# Designing a nanobody against a GIY-YIG domain-containing protein

The target is a GIY-YIG domain-containing protein from the Microgenomates group.

Target sequence: MKWYVYILKCKDSSLYTGITTNVNRRINEHNSKKGAKSLLGKLPVKLLYNEVFDNQIKAAKREREIKGWRRERKLELVKRVYPEKVKPLKGR

Starting nanobody, numbered sequentially along the chain: EVQLVESGGGLVQAGGSLRLFCAASGFTVSDYWIAWLRQAPGKRREWVALINQVGDTYYADSVKDRFTISRDNAKNTVSLQMNSLKPEDTAIYFCARREGVDYPLWGQGTQVTVSS

All structures and effects on binding described here are a model's predictions, and none has been measured.

## 1. Q53Y

What happens when the nanobody's Gln53, in CDR2, becomes tyrosine?

Result: The design ranks worse than the starting sequence. The model cannot place either one reliably on the target, so no contact explains what the aromatic ring changes.

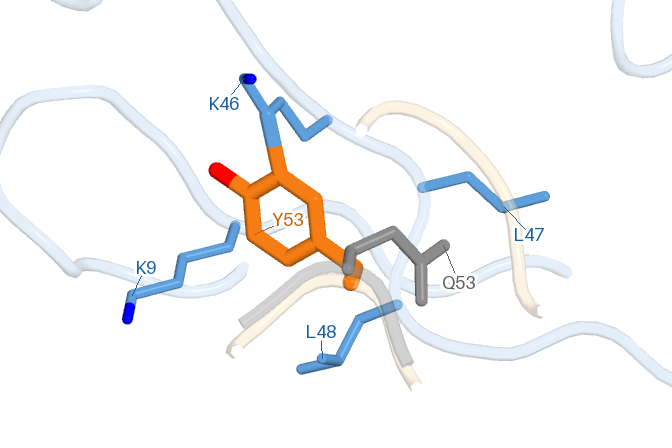
Q53Y near target Lys46, Leu47 and Leu48, with the old binder overlaid on the new pose (old side chain gray, new orange, target residues blue). In every panel, a dashed line is a polar contact in that particular model; some don't hold up in repeat predictions, and the text doesn't count them.

## 2. D31Q and V54Y

What if the binder trades acidic Asp31 in CDR1 for glutamine, and small Val54 in CDR2 for tyrosine?

Result: Predicted affinity is lower. The binding position remains uncertain, and the two mutations' effects cannot be separated.

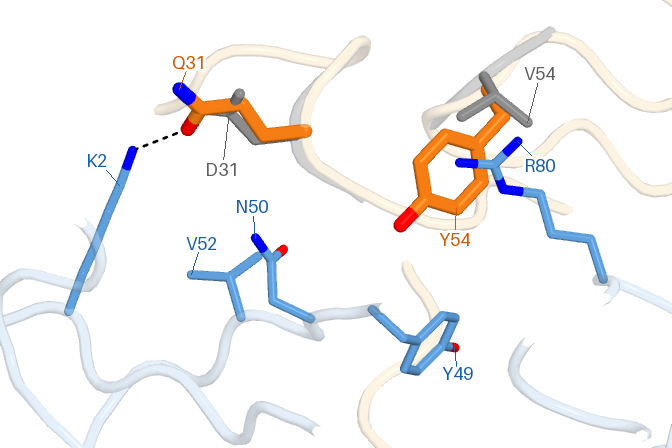
D31Q and V54Y with target Lys2, Tyr49, Asn50 and Val52, the old binder overlaid on the new pose.

## 3. V101W

How does bulky tryptophan fare in place of the binder's Val101, in CDR3?

Result: The mutation is predicted to diminish binding. A larger hydrophobic surface yields no dependable pose, leaving the cause open.

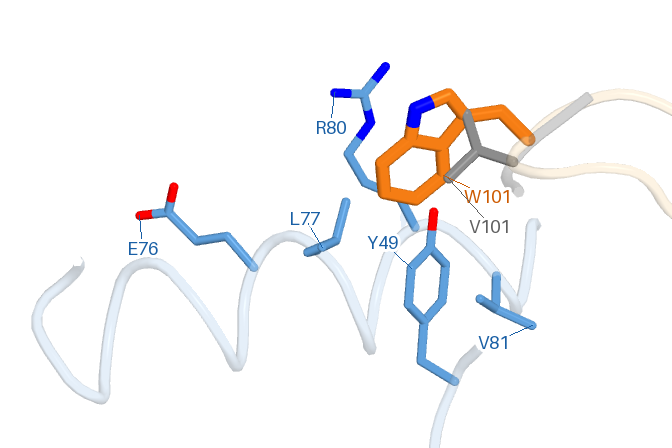
V101W with target Tyr49, Leu77, Arg80 and Val81.

## 4. Q53W

What does tryptophan do at binder position 53?

Result: This design ranks worse than the parent sequence. As with tyrosine, replacing glutamine's flexible amide with an aromatic side chain leaves the docking unresolved.

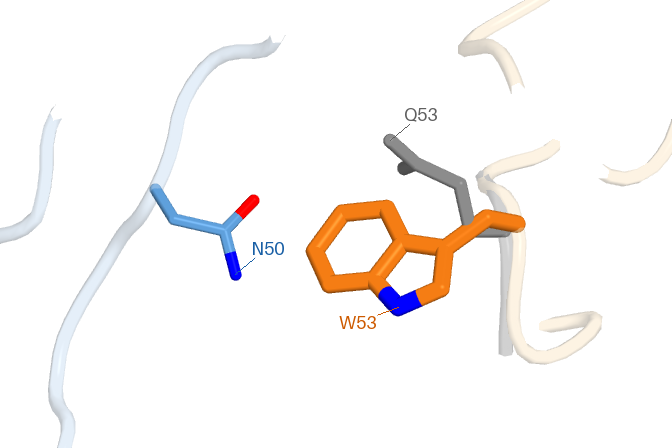
Q53W and target Asn50, with the old binder overlaid on the new pose.

## 5. Y32A and Q53L

Suppose the binder's Tyr32 in CDR1 shrinks to alanine while Gln53 becomes nonpolar leucine: what follows?

Result: The pair lowers predicted affinity. There is still no trustworthy interface to interpret, and either mutation could be responsible.

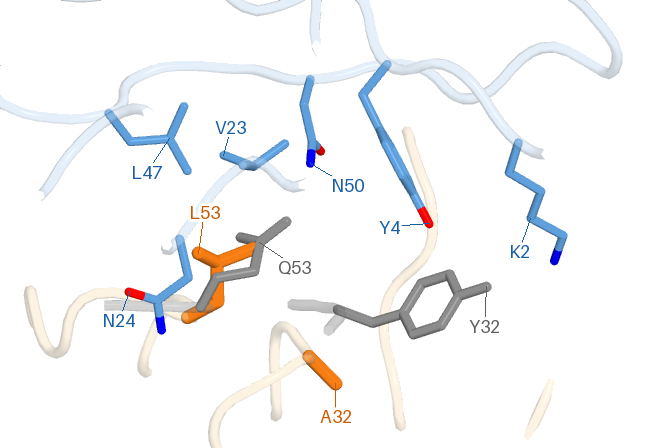
Y32A and Q53L with target Tyr4, Val23, Leu47 and Asn50.

## 6. W33F

What comes of replacing the binder's Trp33, in CDR1, with phenylalanine?

Result: W33F is predicted to boost binding, and this design becomes the parent sequence. The model now settles on a pose, with Phe33 lying against the target strand at Leu47, Leu48, Tyr49 and Asn50. A single ring plausibly fits this largely hydrophobic surface better than tryptophan's wider double ring.

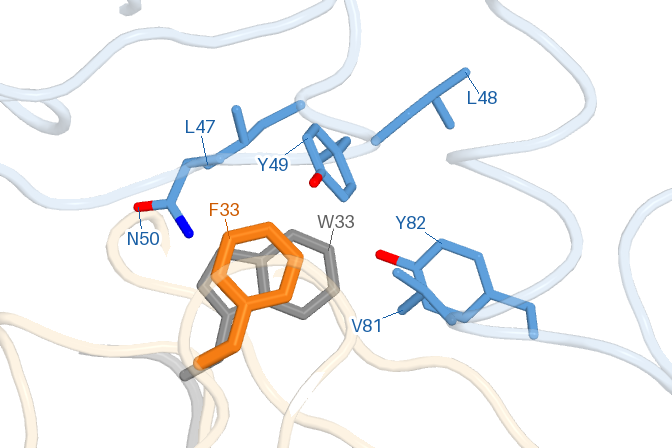
W33F with target Leu47, Leu48, Tyr49 and Asn50.

## 7. Q53M

With Phe33 in place, how does methionine serve at binder position 53?

Result: The design ranks far worse. In the parent sequence, Gln53 rests against target Val23 and hydrogen-bonds to Asn50; with methionine, the pose becomes uncertain. Methionine has a similar reach but lacks the amide. That polar group may be what matters, since tyrosine, tryptophan and leucine lack it too.

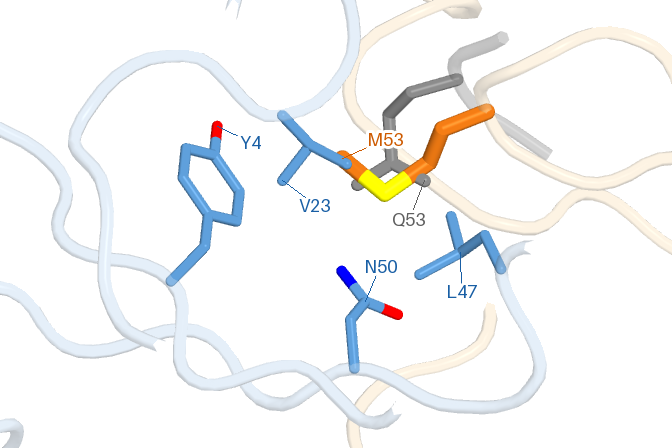
Q53M with target Val23, Leu47 and Asn50.

## 8. N52S and G100I

What if the binder's Asn52 in CDR2 shortens to serine and Gly100 in CDR3 becomes isoleucine?

Result: Predicted affinity is much lower. Asn52 normally packs against target Leu47 and hydrogen-bonds to its backbone, while Gly100 forms a backbone-to-backbone hydrogen bond with target Asn50. The variant has no reliable pose. Serine may fall short, or isoleucine may crowd the strand, but this pair cannot tell us which.

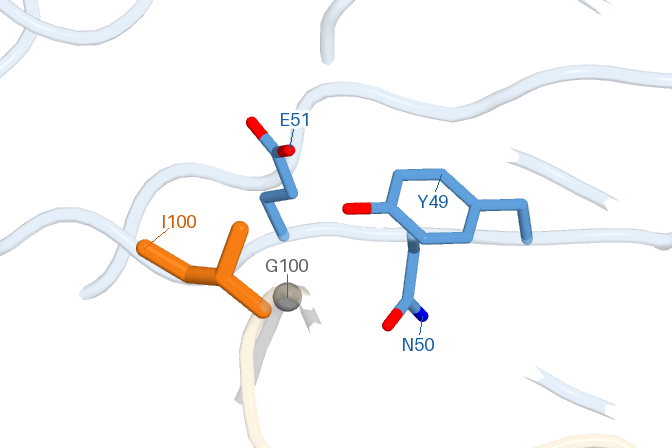
G100I with target Tyr49, Asn50 and Glu51.

## 9. D56A

What is the effect of trimming the binder's Asp56, in CDR2, to alanine?

Result: The mutation is predicted to diminish binding sharply. Asp56 only grazes target Lys46 and Leu47, yet without it the model loses confidence in the pose. Such light contact does not explain the drop. Attraction to the lysine or support for the CDR2 turn might contribute.

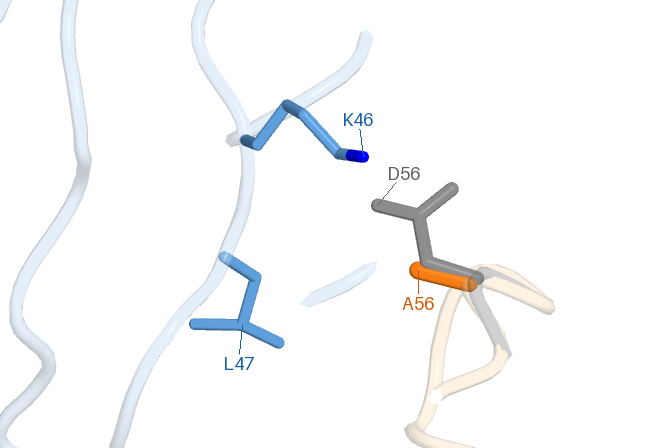
D56A with target Lys46 and Leu47, the variant overlaid on the earlier design's pose.

## 10. Y32L

How does leucine compare with the binder's Tyr32?

Result: It ranks far worse. Tyr32 leans on target Val52, whereas the leucine design cannot be placed with confidence. Both side chains offer hydrophobic surface, so the ring's flat shape or reach may be important. The earlier design containing Y32A fits that reading.

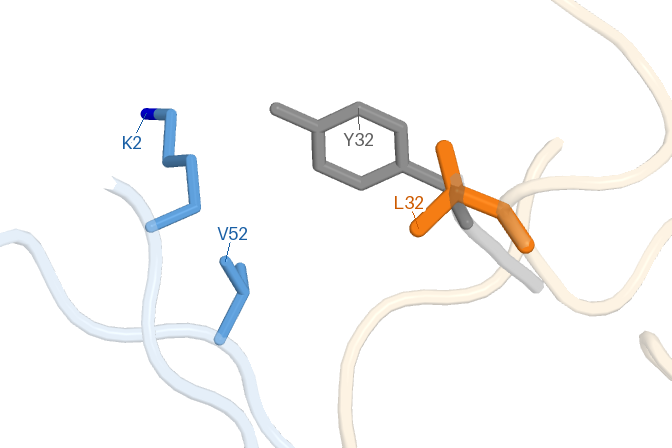
Y32L with target Lys2 and Val52.

## 11. G100V

What happens when the binder's Gly100 alone changes, this time to valine?

Result: Predicted affinity falls steeply. The parent's pose, with its backbone bond from Gly100 to target Asn50, is no longer reliably found. Valine, like isoleucine, branches close to the backbone. This close approach to the strand probably needs glycine's small size or its freedom to bend.

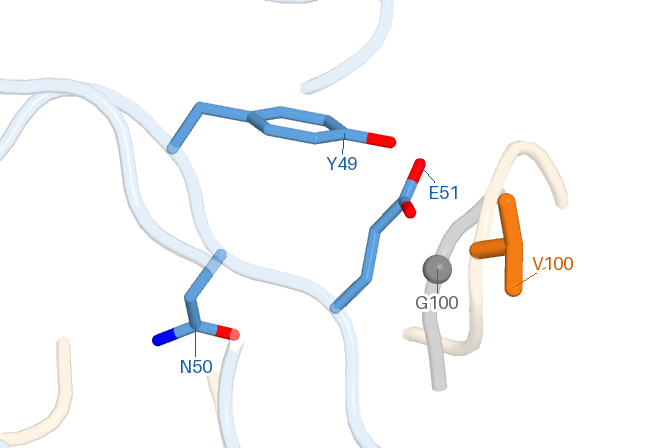
G100V with target Tyr49, Asn50 and Glu51.

## 12. V101P

What does proline do in place of the binder's Val101?

Result: The design ranks better, and V101P joins W33F in the parent sequence. Val101 packs against target Tyr49 and Arg80; proline keeps the Arg80 contact, while binder Phe33 gains one with target Val81. Proline restricts the backbone and may hold CDR3 in a suitable shape. The tryptophan result likewise suggests that bulk is not the need here.

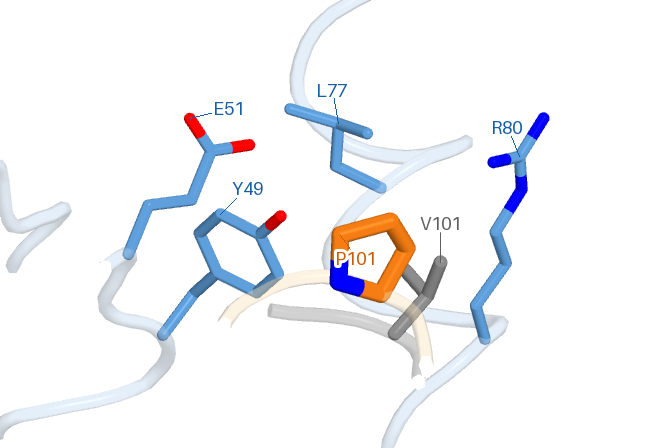
V101P with target Tyr49, Glu51 and Arg80.

## 13. F33K

How does lysine perform at binder position 33?

Result: F33K is predicted to diminish binding greatly. Phe33 covers target Leu47 through Asn50 as well as Val81, but the lysine design has no settled pose. A flexible, charged side chain is presumably costly to bury on this patch.

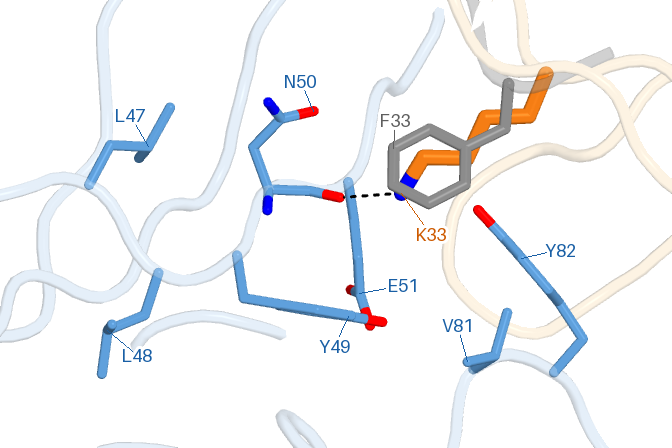
F33K with target Leu47, Leu48, Tyr49, Asn50 and Val81.

## 14. R98Y

What if the binder's Arg98, in CDR3, becomes tyrosine?

Result: Predicted affinity is higher, so R98Y is carried forward. Arginine packs against target Val81. Tyrosine retains that contact and adds both packing and a hydrogen bond with target Tyr49, while binder Glu99 now nestles against target Val52. A ring with a polar tip seems well matched to these neighbours, and removing a positive charge near target Arg80 may also help.

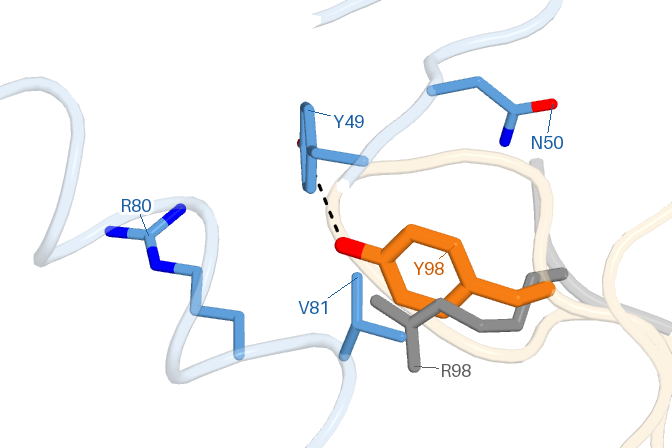
R98Y with target Tyr49, Arg80 and Val81.

## 15. P101T

How does threonine compare with the binder's Pro101?

Result: The design ranks worse. In the current parent sequence, proline only brushes target Tyr49, Glu51 and Arg80, and threonine brushes just Glu51. Binder Tyr58 also loses its packing against target Lys46. With so little direct contact at stake, loop shape is again a plausible explanation.

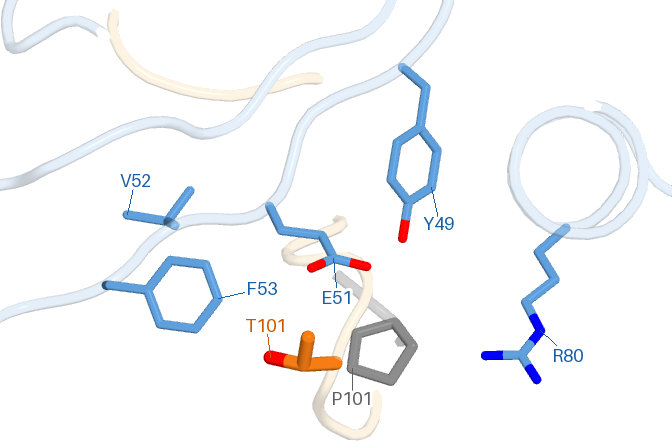
P101T with target Tyr49, Glu51 and Arg80.

## 16. F33T

What follows when the binder's Phe33 becomes threonine?

Result: Predicted affinity is far lower. The ring's broad contact with the target strand and Val81 dwindles to a faint touch on Asn50. Taken together, the variants suggest that threonine is too small, lysine too polar and tryptophan too large.

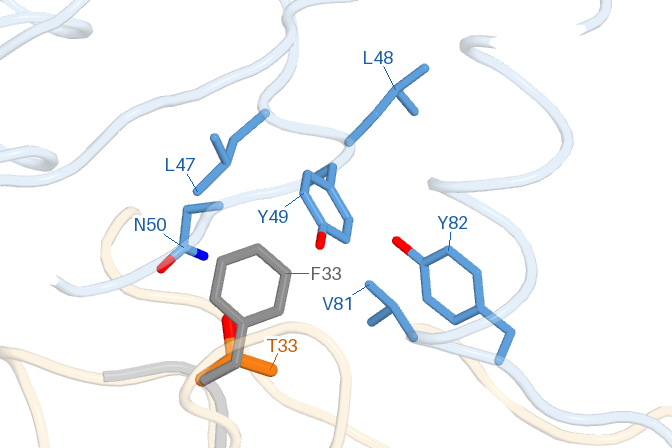
F33T with target Leu47, Tyr49, Asn50 and Val81.

## 17. V54A and E99N

What if the binder's Val54 becomes alanine and Glu99, in CDR3, becomes asparagine?

Result: Together they are predicted to diminish binding severely. Val54 packs against Asn24 and Ile27 on a target helix, whereas alanine merely skims Asn24 and Leu47. Glu99 pairs backbones with target Val52 and packs against it; asparagine bonds to that backbone but loses the packing.

The pose also shifts. Binder Trp47 moves from target Tyr82 to Val86, binder Tyr58 leaves target Lys46, and binder Asp31 changes how it bonds to target Tyr4. Lost hydrophobic contact is a possible cause, but neither mutation is isolated.

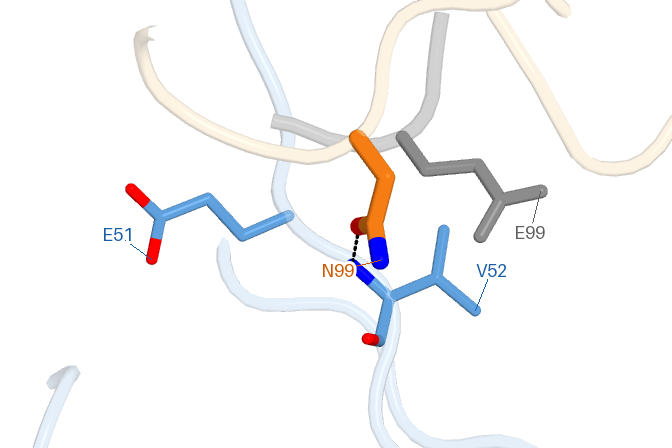
E99N with target Glu51 and Val52.

## 18. E99D and D102Y

What comes of shortening the binder's Glu99 to aspartate while Asp102, also in CDR3, becomes tyrosine?

Result: The design ranks better, and both mutations are kept. Asp99 preserves the backbone bond and packing with target Val52. Asp102 has no consistent target contact, and Tyr102 only just reaches Lys90. Nearby, binder Tyr98 gains packing against target Arg80, and binder Tyr103 against Val81. CDR3 may be seated better as a whole, though neither mutation can be credited alone.

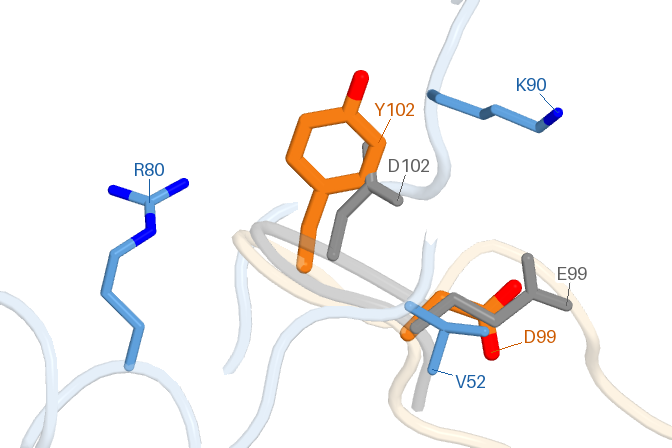
E99D and D102Y with target Val52, Arg80 and Lys90.

## What this target wants from a binder

The best design carries W33F, R98Y, E99D, V101P and D102Y. It ranks far better than the start, and its predicted interface is confident.

Final sequence: EVQLVESGGGLVQAGGSLRLFCAASGFTVSDYFIAWLRQAPGKRREWVALINQVGDTYYADSVKDRFTISRDNAKNTVSLQMNSLKPEDTAIYFCARYDGPYYPLWGQGTQVTVSS

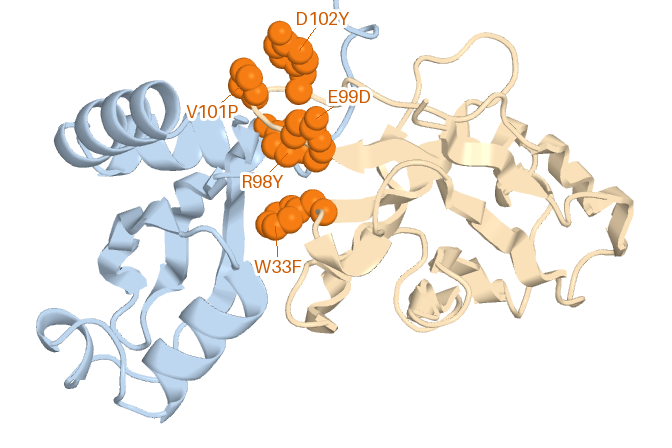
The final complex, with the target pale blue, the binder pale orange and side chains that differ from the start as orange spheres.

The predictions favor covering the target strand from Lys46 to Val52 and the neighbouring Arg80 and Val81. Binder position 33 does best with a single nonpolar ring, and position 98 with a tyrosine that packs and hydrogen-bonds. In CDR3, the model also prefers glycine at 100 and proline at 101. Asp99 pairs with target Val52, and Tyr103 with Val81.

Elsewhere in the binder, the predictions favor keeping Tyr32's ring, Gln53's amide and Asp56. Asn52 and Tyr58 bond to the backbone of target Leu47, and Val54 meets the target helix, though none is tested alone. The untested framework residues Leu37, Arg44, Arg45, Trp47 and Trp106 engage the target loop between Tyr82 and Val86.

The changes to avoid, by these predictions, are bulky, charged or small side chains at binder position 33, leucine at 32, aromatic or nonpolar replacements at 53, alanine at 56, branched side chains at 100, and tryptophan or threonine at 101.